Our target is a RelE/ParE family toxin from a type II toxin-antitoxin system of the Bacteroidota/Chlorobiota group: MKPKFEVVFLEQAIDFMSKLDAKAKNKIYYNLDKAKLENDPKLFKKLTDDIWEFRTLYKGIQYRLFAFWDKTDKIETLVLSTHGMVKKVSKVPKSEIEKALKIRAEYFDE

Our starting binder is a nanobody: EVQLVESGGGVVQPGGSLRLSCAASGFALNKRISYWYRQAAGIERELIAAISRSGSIMYVDSVKGRFTISRDNSENTMYLQMNSLRAEDTGLYYCATFRRRRRNSEPFYWGQGTLVTVSS

Computed backbone of the complex, before any changes:
Amino acid sequence: MKPKFEVVFLEQAIDFMSKLDAKAKNKIYYNLDKAKLENDPKLFKKLTDDIWEFRTLYKGIQYRLFAFWDKTDKIETLVLSTHGMVKKVSKVPKSEIEKALKIRAEYFDE
Amino acid sequence: EVQLVESGGGVVQPGGSLRLSCAASGFALNKRISYWYRQAAGIERELIAAISRSGSIMYVDSVKGRFTISRDNSENTMYLQMNSLRAEDTGLYYCATFRRRRRNSEPFYWGQGTLVTVSS
Repeated sequence: MKPKFEVVFLEQAIDFMSKLDAKAKNKIYYNLDKAKLENDPKLFKKLTDDIWEFRTLYKGIQYRLFAFWDKTDKIETLVLSTHGMVKKVSKVPKSEIEKALKIRAEYFDE
Repeated sequence: EVQLVESGGGVVQPGGSLRLSCAASGFALNKRISYWYRQAAGIERELIAAISRSGSIMYVDSVKGRFTISRDNSENTMYLQMNSLRAEDTGLYYCATFRRRRRNSEPFYWGQGTLVTVSS
């Protein structure tokens, strides 16, 4: 079965994943694989026109990775661009969204 | 000119070990995010491990505990130590580095690959 999109991990997403407990990390991988095959609106939240949040709930903790879509090719790529958050949080700080937008601009050489 | 050259592939029995190398030229390896991918026959290329510029490491679940990625900045070379090899690890192994997507260019620079065959 072919996935609906590919996934790329950038610097801060790799750093975040490297520090996670093994079971939480495995749940994130499971959700990424599931999202490649089926749409699940619980896994994604649109933060701006260009920035999305990929979300995994595990043992009451919301793990969050900021992401953007690369639609340049026929197969879309979900680019996991910045760190995630593991704490219960009410609102994503504006500075984190701005950081994600800067990383996206650099990815597209803008 | 940026170049990645994989080596160290070969034929090995199940349970065996191999060490792959990815020699980089034209850039400093620690200045780019680097990845190992593999491709089995009839299957799309899949990520197996990554090392960030700062040295943070991630593995996909299927290779965790068996494979180890490392980087030697003085040799400008990335390694993949593969232990407890299984038949399903057979495939062409690529190293890749991220280079930004400029217009319609590919976002990665790829090596040519090194073949790993695990068979009795």

The site centres on a target strand carrying Val8 and Phe9, followed by Leu10 and a helix presenting Glu11, Ile14, Asp15 and Met17. The binder's CDR1 and CDR2 loops sit here, while its arginine-rich CDR3 reaches an acidic and aromatic patch around target Asp70, Asp73, Tyr107 and Phe108. Numbering runs sequentially along each chain, without an antibody scheme. Every structure and binding outcome here is a computational prediction, not a measurement.

## Variant 1

We begin in CDR3 with p.Arg101Lys, p.Pro107Leu and p.Phe108Thr. Binder Arg101 forms salt bridges with target Asp70 and Asp73, the proline grazes target Tyr107, and the phenylalanine rests on target Val8. Given these mutations, the model expects diminished binding. Lysine keeps both bridges, but the other replacements find no steady partner, so uncovering Val8 may be the cost.

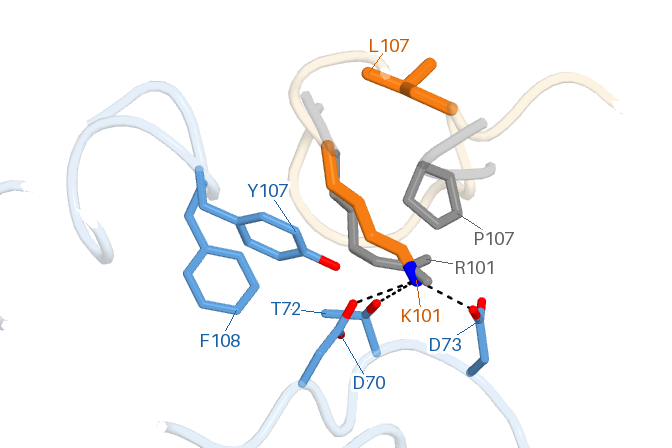
Here are p.Arg101Lys and p.Pro107Leu, old side chains gray and new orange, with target Asp70, Asp73 and Tyr107 in blue. The close-ups each come from a single predicted structure, whose polar contacts are dashed; the text follows the consensus of the predictions, so the two can differ.

## Variant 2

Back on the starting design, we try p.Ser56Thr, p.Phe98Leu and p.Phe108Leu. The CDR2 serine hydrogen-bonds to target Asp15; the CDR3 phenylalanines cover target Leu10, Tyr107 and Val8. What this produces is tighter predicted binding, and it becomes the current lead, the base for subsequent mutations. Threonine makes only glancing contact, while the leucines still cover Leu10 and Val8. Smaller hydrophobic side chains may fit this strand better, though no mutation is isolated.

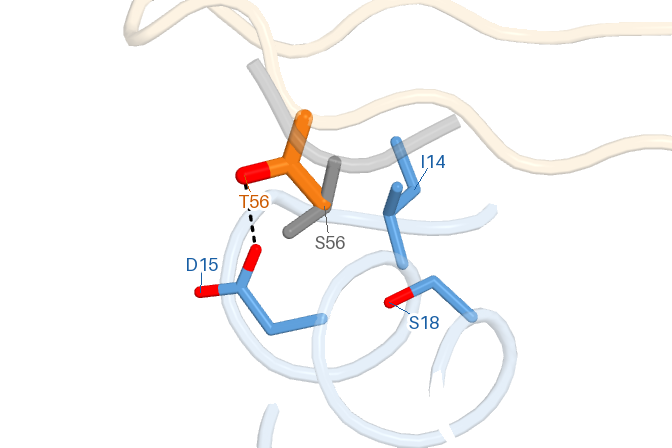
We see p.Ser56Thr beside target Ile14, Asp15 and Ser18.

## Variant 3

Next come p.Tyr35Thr, p.Ser52Lys and p.Leu108Ile. The CDR1 tyrosine hydrogen-bonds to target Phe9's backbone, the CDR2 serine to target Glu11, and the leucine touches target Val8. The short version: much worse binding is expected. No reliable pose emerges, so there are no new contacts to interpret. Possibly threonine cannot reach the strand and lysine crowds the helix.

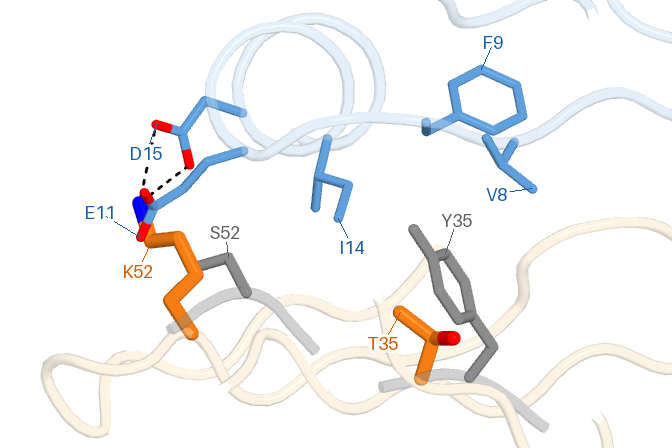
Target Phe9, Glu11 and Ile14 appear with p.Ser52Lys and p.Tyr35Thr.

## Variant 4

Consider p.Asn30Ser, p.Ser54Ala and p.Met58Ile. The CDR1 asparagine has no steady partner; in CDR2, the serine hydrogen-bonds to target Glu11 and the methionine lies across target Phe9, Ile14, Met17 and Tyr29. With these on the binder, computed affinity roughly matches the current lead, which stays. Alanine keeps the backbone bond to Glu11, suggesting the hydroxyl is dispensable, and isoleucine still covers Ile14 and Met17.

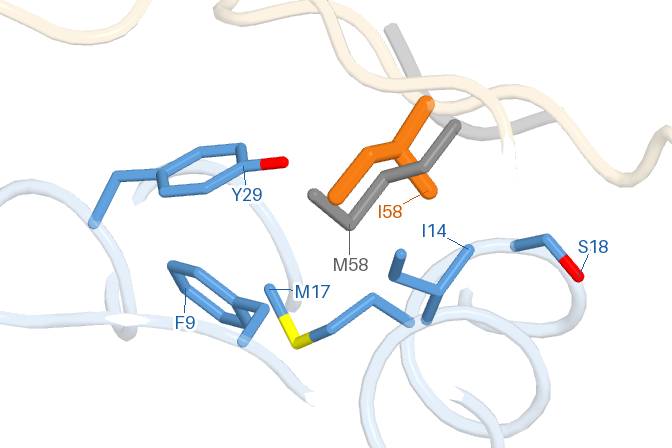
This is p.Met58Ile among target Phe9, Ile14, Met17, Ser18 and Tyr29.

## Variant 5

Now p.Asn30Ser and p.Ser54Ala return with p.Glu106Pro, replacing a CDR3 glutamate that brushes target Asp73. The predicted consequence is strengthened binding, and all three carry forward. Alanine again holds target Glu11 through its backbone, and proline only skims Asp73, so new contacts don't explain the gain. Removing a negative charge beside an acidic patch, or stiffening the loop, might.

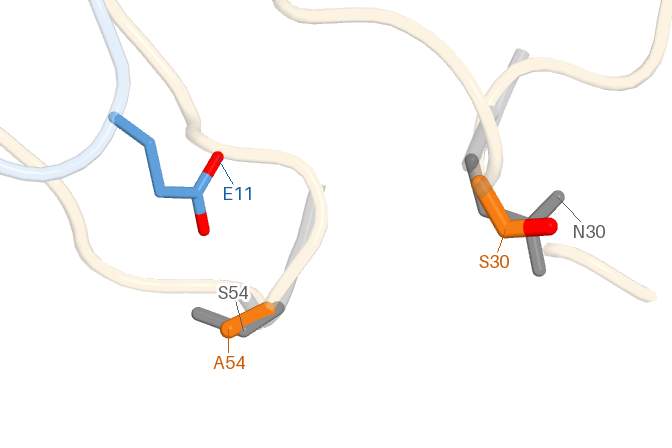
Here p.Ser54Ala and p.Asn30Ser appear with target Glu11.

## Variant 6

Take p.Arg53His, p.Arg100Lys and p.Leu108Thr. Binder Arg53, in CDR2, pairs with target Glu11; in CDR3, Arg100 touches target Glu110 and Leu108 covers target Val8. For complex formation, the model predicts a large loss. Histidine keeps the backbone bond but not the salt bridge, and lysine and threonine disengage. Weaker charge pairing and less hydrophobic cover could both contribute.

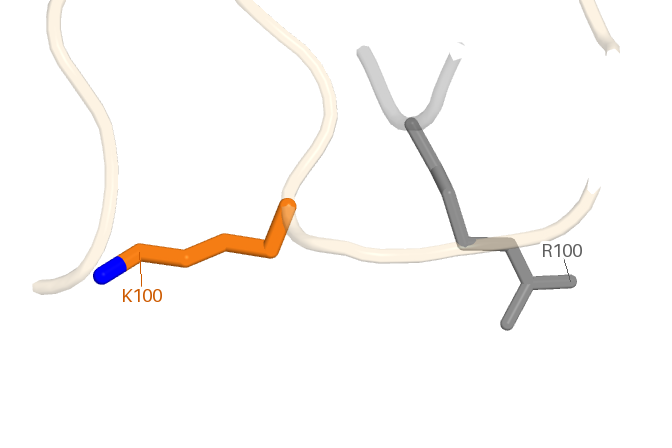
We see p.Arg100Lys, the old binder overlaid on the new pose, with no target residue close enough to draw.

## Variant 7

Here we have p.Ile33Leu, p.Met58Leu and p.Arg101Asn. The CDR1 isoleucine touches target Leu10 and Glu11, and the methionine target Phe9, Ile14 and Met17. The arginine bridges to target Asp70 while lying against target Tyr107 and Phe108. Given these changes, the model expects diminished binding. The leucines keep their partners except Phe9, but asparagine holds nothing steadily, plausibly because it is short and uncharged.

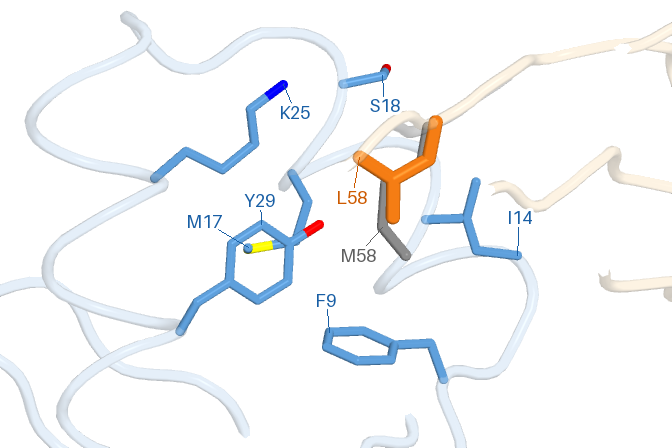
Target Phe9, Ile14 and Met17 are drawn around p.Met58Leu.

## Variant 8

Next are p.Ser52Thr, p.Leu98Val and p.Arg101Met. The serine meets target Glu11 and Ile14, the leucine target Tyr107, and the arginine the target's Asp70 patch. What they produce is weaker modelled binding. Threonine and valine preserve their predecessors' contacts, whereas methionine disengages, suggesting that length without charge is not enough here.

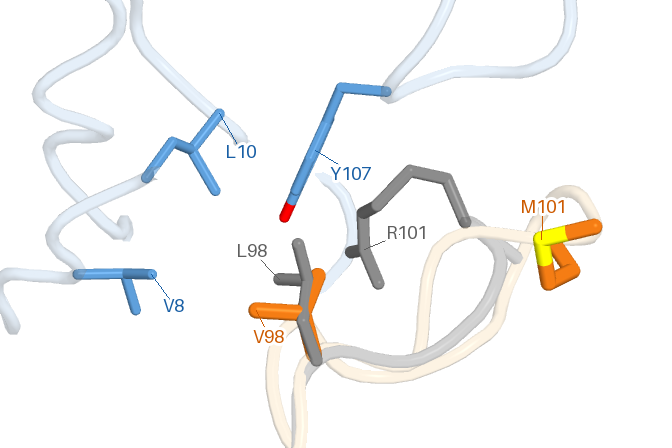
With the old binder overlaid on the new pose, p.Arg101Met and p.Leu98Val appear with target Val8, Leu10 and Tyr107.

## Variant 9

Now try p.Met58Trp, p.Arg101Thr and p.Ser105His. The methionine covers target Phe9, Ile14 and Met17, the arginine pairs with target Asp70, and the CDR3 serine's backbone bonds to target Asp73. In short, expect much worse binding. Tryptophan lies on target Met17 and Tyr29, leaving Phe9 and Ile14, perhaps because it is too bulky. Neither CDR3 replacement gets a firm hold.

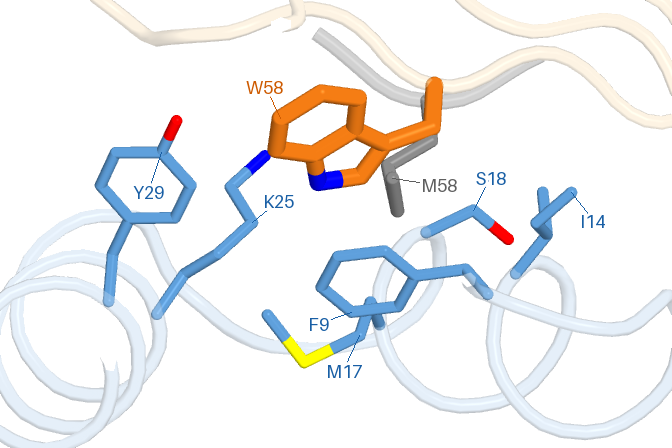
This is p.Met58Trp with target Phe9, Ile14, Met17 and Tyr29.

## Variant 10

This variant combines p.Ile33Leu with p.Ile57Leu and p.Tyr59His in CDR2. Binder Ile33 touches target Leu10 and Glu11, Ile57 grazes target Ser18, and Tyr59's backbone bonds to target Lys25. With these installed, predicted affinity falls below the current lead. Those contacts all survive, leaving the cause unclear, though binder Ser52 and Thr56 stop packing against target Ile14.

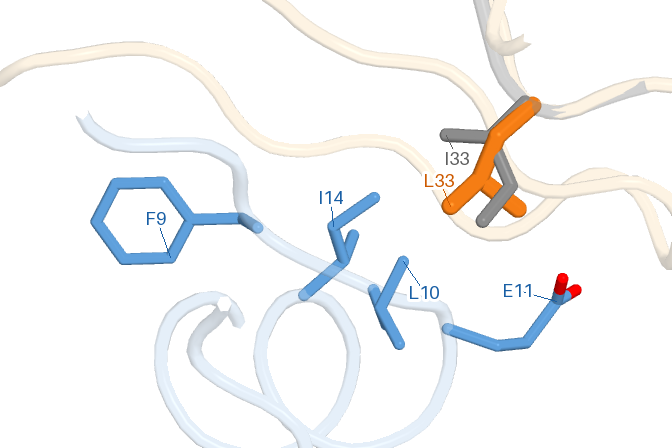
We see p.Ile33Leu beside target Leu10 and Glu11.

## Variant 11

Within CDR3, take p.Arg101Tyr, p.Pro106Arg and p.Pro107Asn. The original arginine bridges to target Asp70; the prolines respectively brush target Asp73 and rest on target Thr77. The computed consequence is weakened binding. Tyrosine and the new arginine both touch target Phe108, and asparagine hydrogen-bonds to Asp73 and Thr77. Apparently these don't repay the lost salt bridge or the prolines' rigidity.

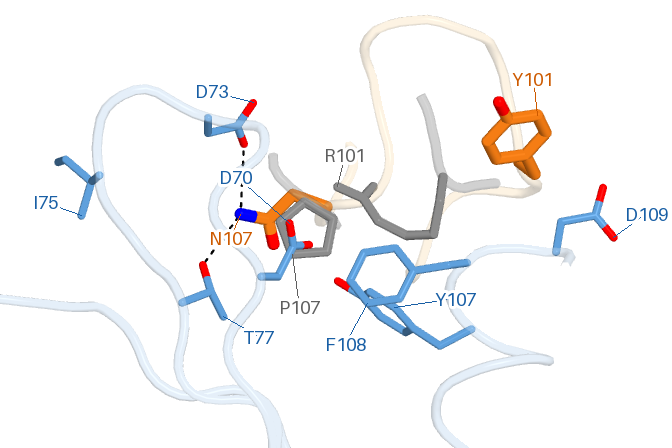
Target Asp70, Asp73, Thr77 and Phe108 accompany p.Arg101Tyr and p.Pro107Asn, with the old binder overlaid on the new pose.

## Variant 12

Consider p.Arg101Leu, p.Asn104Glu and p.Ser105Met. The arginine engages target Asp70, while the asparagine and serine backbones bond to target Thr72 and Asp73. The predicted effect on complex formation is a large loss. All those bonds disappear, and methionine merely brushes Thr72. Removing a positive charge while adding a negative one probably suits this acidic surface poorly.

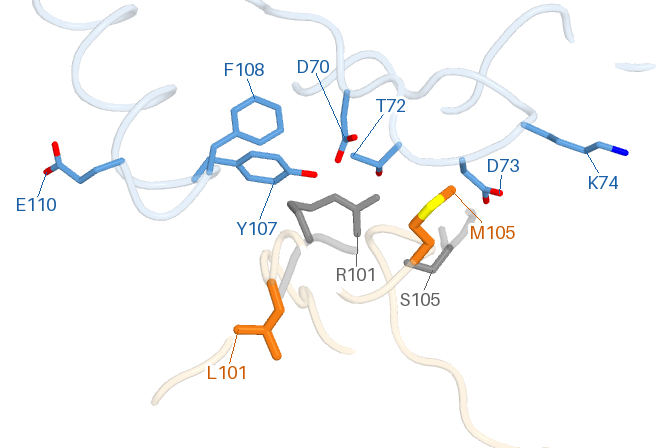
Here are p.Arg101Leu and p.Ser105Met with target Asp70, Thr72 and Asp73.

## Variant 13

Next come p.Tyr59Trp, p.Arg101Lys and p.Pro107Tyr, at positions contacting target Lys25, Asp70 and Thr77, respectively. Given this trio, the model expects diminished binding. Lysine bridges to target Asp70 and Asp73, and the new tyrosine adds target Val8, so CDR3 contacts don't explain it. Tryptophan loses the backbone bond to Lys25, and binder Thr56 leaves target Ile14, hinting at a disturbed CDR2.

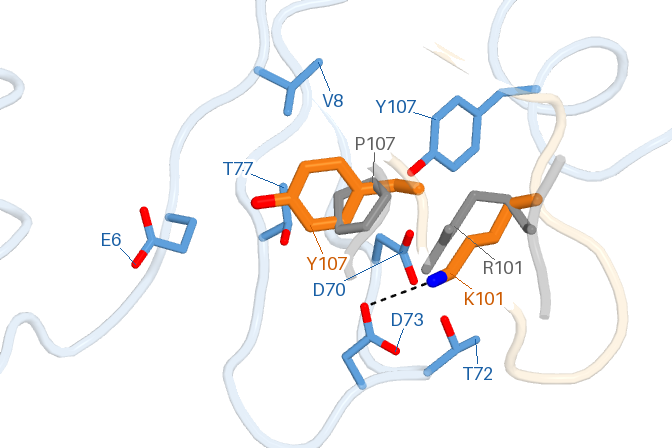
We see p.Arg101Lys and p.Pro107Tyr with target Val8, Asp70, Asp73 and Thr77.

## Variant 14

Now take p.Arg100His, p.Arg102Thr and p.Pro107Ser. These CDR3 residues respectively touch target Glu110, graze target Thr72 and rest on target Thr77. What the mutations produce is weaker predicted binding. Histidine keeps Glu110, threonine disengages, and serine only skims the surface. Reduced positive charge and a looser loop are both plausible reasons.

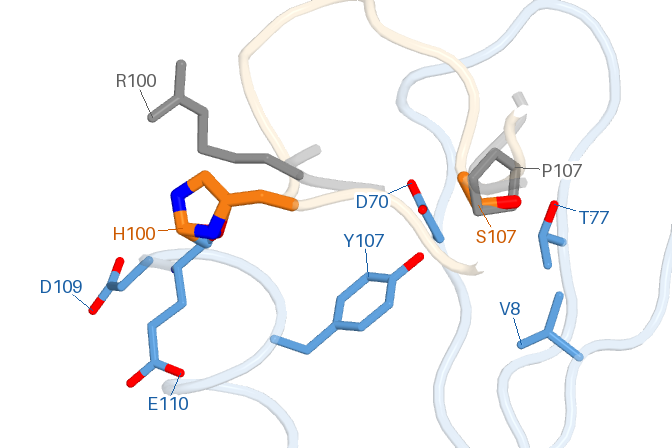
Target Thr77 and Glu110 appear with p.Pro107Ser and p.Arg100His.

## Variant 15

Here are p.Thr56Ser, p.Met58Ile and p.Ser105Gly. The threonine touches target Ile14, the methionine target Phe9, Ile14 and Met17, and the serine's backbone target Asp73. The short version: little change is predicted, and the current lead stays. Isoleucine keeps methionine's partners, the new serine bonds to target Asp15, and glycine to target Thr72. It looks like an even trade.

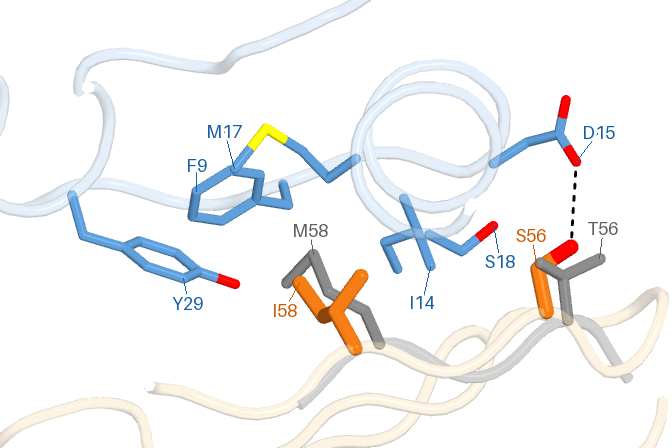
This shows p.Met58Ile and p.Thr56Ser with target Phe9, Ile14, Asp15 and Met17.

## Variant 16

This time p.Met58Ile and p.Ser105Gly come with p.Arg32His, at a CDR1 position lacking any steady target contact. With these on the binder, computed affinity increases, giving a new current lead. Isoleucine covers target Phe9, Ile14, Met17 and Ser18, while histidine and glycine hold nothing steadily. In the binder's framework, Tyr37 gains a hydrogen bond to target Val7's backbone, and Arg45 bridges to target Glu6 and Glu76. The benefit therefore seems indirect. Comparison with variant 15 points to introducing binder His32, retaining Thr56, or both.

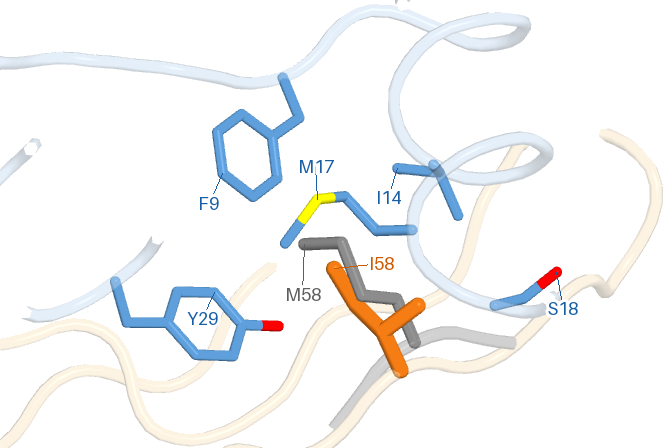
We see p.Met58Ile against target Phe9, Ile14, Met17 and Ser18.

## Variant 17

Consider p.Ile58Tyr, p.Arg102Lys and p.Arg103Tyr. The isoleucine covers the target's Ile14 patch. In the current lead, binder Arg102 has taken over from Arg101 at target Asp70, Tyr107 and Phe108, and binder Arg103 grazes target Asp109. The predicted consequence is greatly weakened binding. Binder Tyr58 leaves target Phe9 and Ile14, lysine touches only Asp109, Tyr103 finds no partner, and the new framework bonds vanish. Disrupting both patches together may explain the size of the drop.

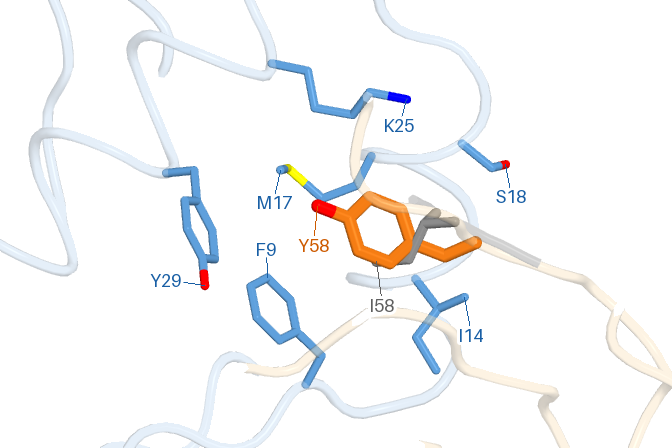
This is p.Ile58Tyr among target Phe9, Ile14, Met17 and Lys25.

## Variant 18

Next are p.Ala28Ile in CDR1, with p.Arg103Asp and p.Asn104Gly in CDR3. Only the arginine brushes the target, at Tyr107 and Asp109. For complex formation, the model sees essentially no difference, and the current lead stays. None of the replacements makes steady contact, which probably explains why even a charge reversal is tolerated.

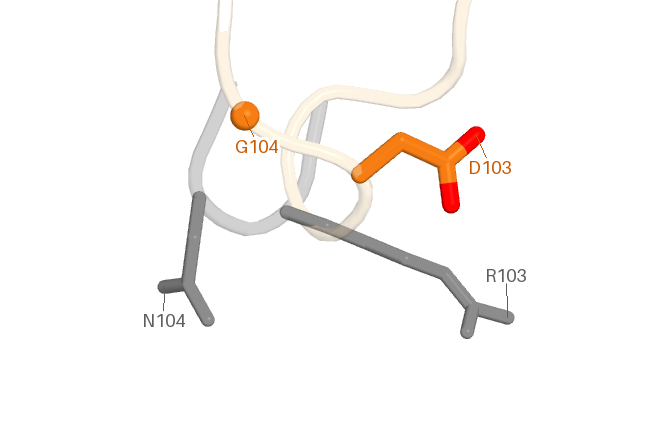
Here are p.Arg103Asp and p.Asn104Gly, the old binder overlaid on the new pose, with no target residue near enough to draw.

## Variant 19

In CDR2, take p.Ser52Asn, p.Thr56His and p.Ile58Ser. All three original residues touch target Ile14, with the serine also bonding to target Glu11 and the threonine to target Asp15. Given these mutations, the model expects sharply diminished binding. Asparagine and histidine still hydrogen-bond to the helix, but binder Ser58 scarcely reaches it, and the bonds from binder Tyr37 and Arg45 disappear. Lost hydrophobic cover is a likely contributor.

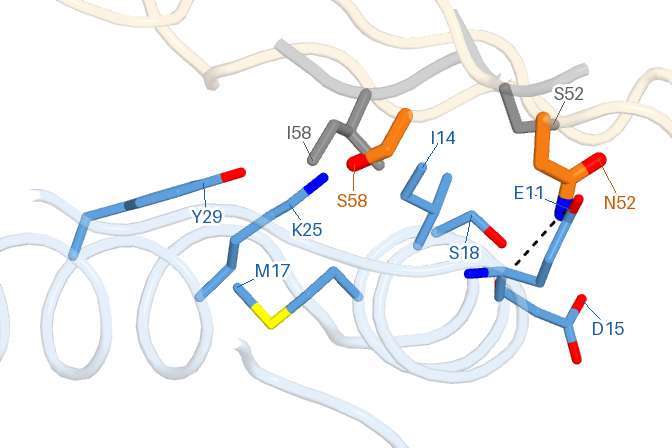
Target Glu11, Ile14 and Met17 appear with p.Ile58Ser and p.Ser52Asn.

## What the predictions favor

The best design is variant 16, which also carries the mutations of variants 2 and 5. Its modelled interface is confident, and it is predicted to bind far better than the start: EVQLVESGGGVVQPGGSLRLSCAASGFALSKHISYWYRQAAGIERELIAAISRAGTIIYVDSVKGRFTISRDNSENTMYLQMNSLRAEDTGLYYCATLRRRRRNGPPLYWGQGTLVTVSS

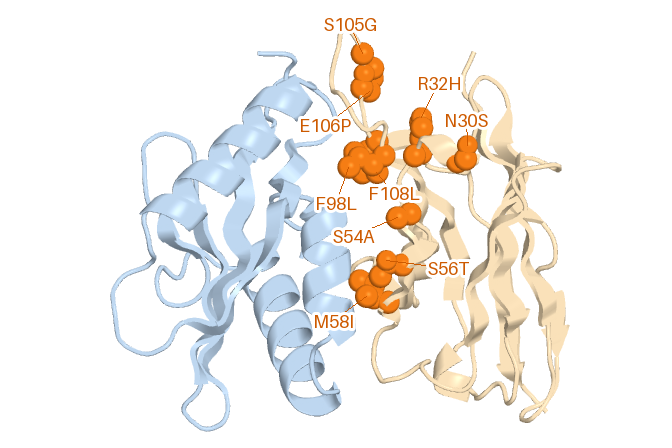
The whole final complex shows the target in pale blue and the binder in pale orange, with side chains that differ from the start as orange spheres.

Because the mutations come in groups, lessons about single positions are inferences. Along the target strand, the predictions favor binder Tyr35 and Tyr37 hydrogen-bonding to the backbone, leucines at binder positions 98 and 108 covering target Val8, and binder Arg45 pairing with nearby glutamates.

At the helix, they favor a small residue at binder position 52, with the CDR2 backbone holding target Glu11. Isoleucine or methionine at binder position 58 suits target Phe9, Ile14 and Met17. In CDR3, they favor keeping arginines at 101 and 102, so that one can pair with target Asp70 while lying against target Tyr107 and Phe108. Every variant replacing either fares worse, even with lysine, as does every variant replacing binder Pro107.

On the binder, the predictions argue against aromatic or small polar residues at 58, threonine at 108, and removing positive charge where CDR3 meets the target's acidic patch.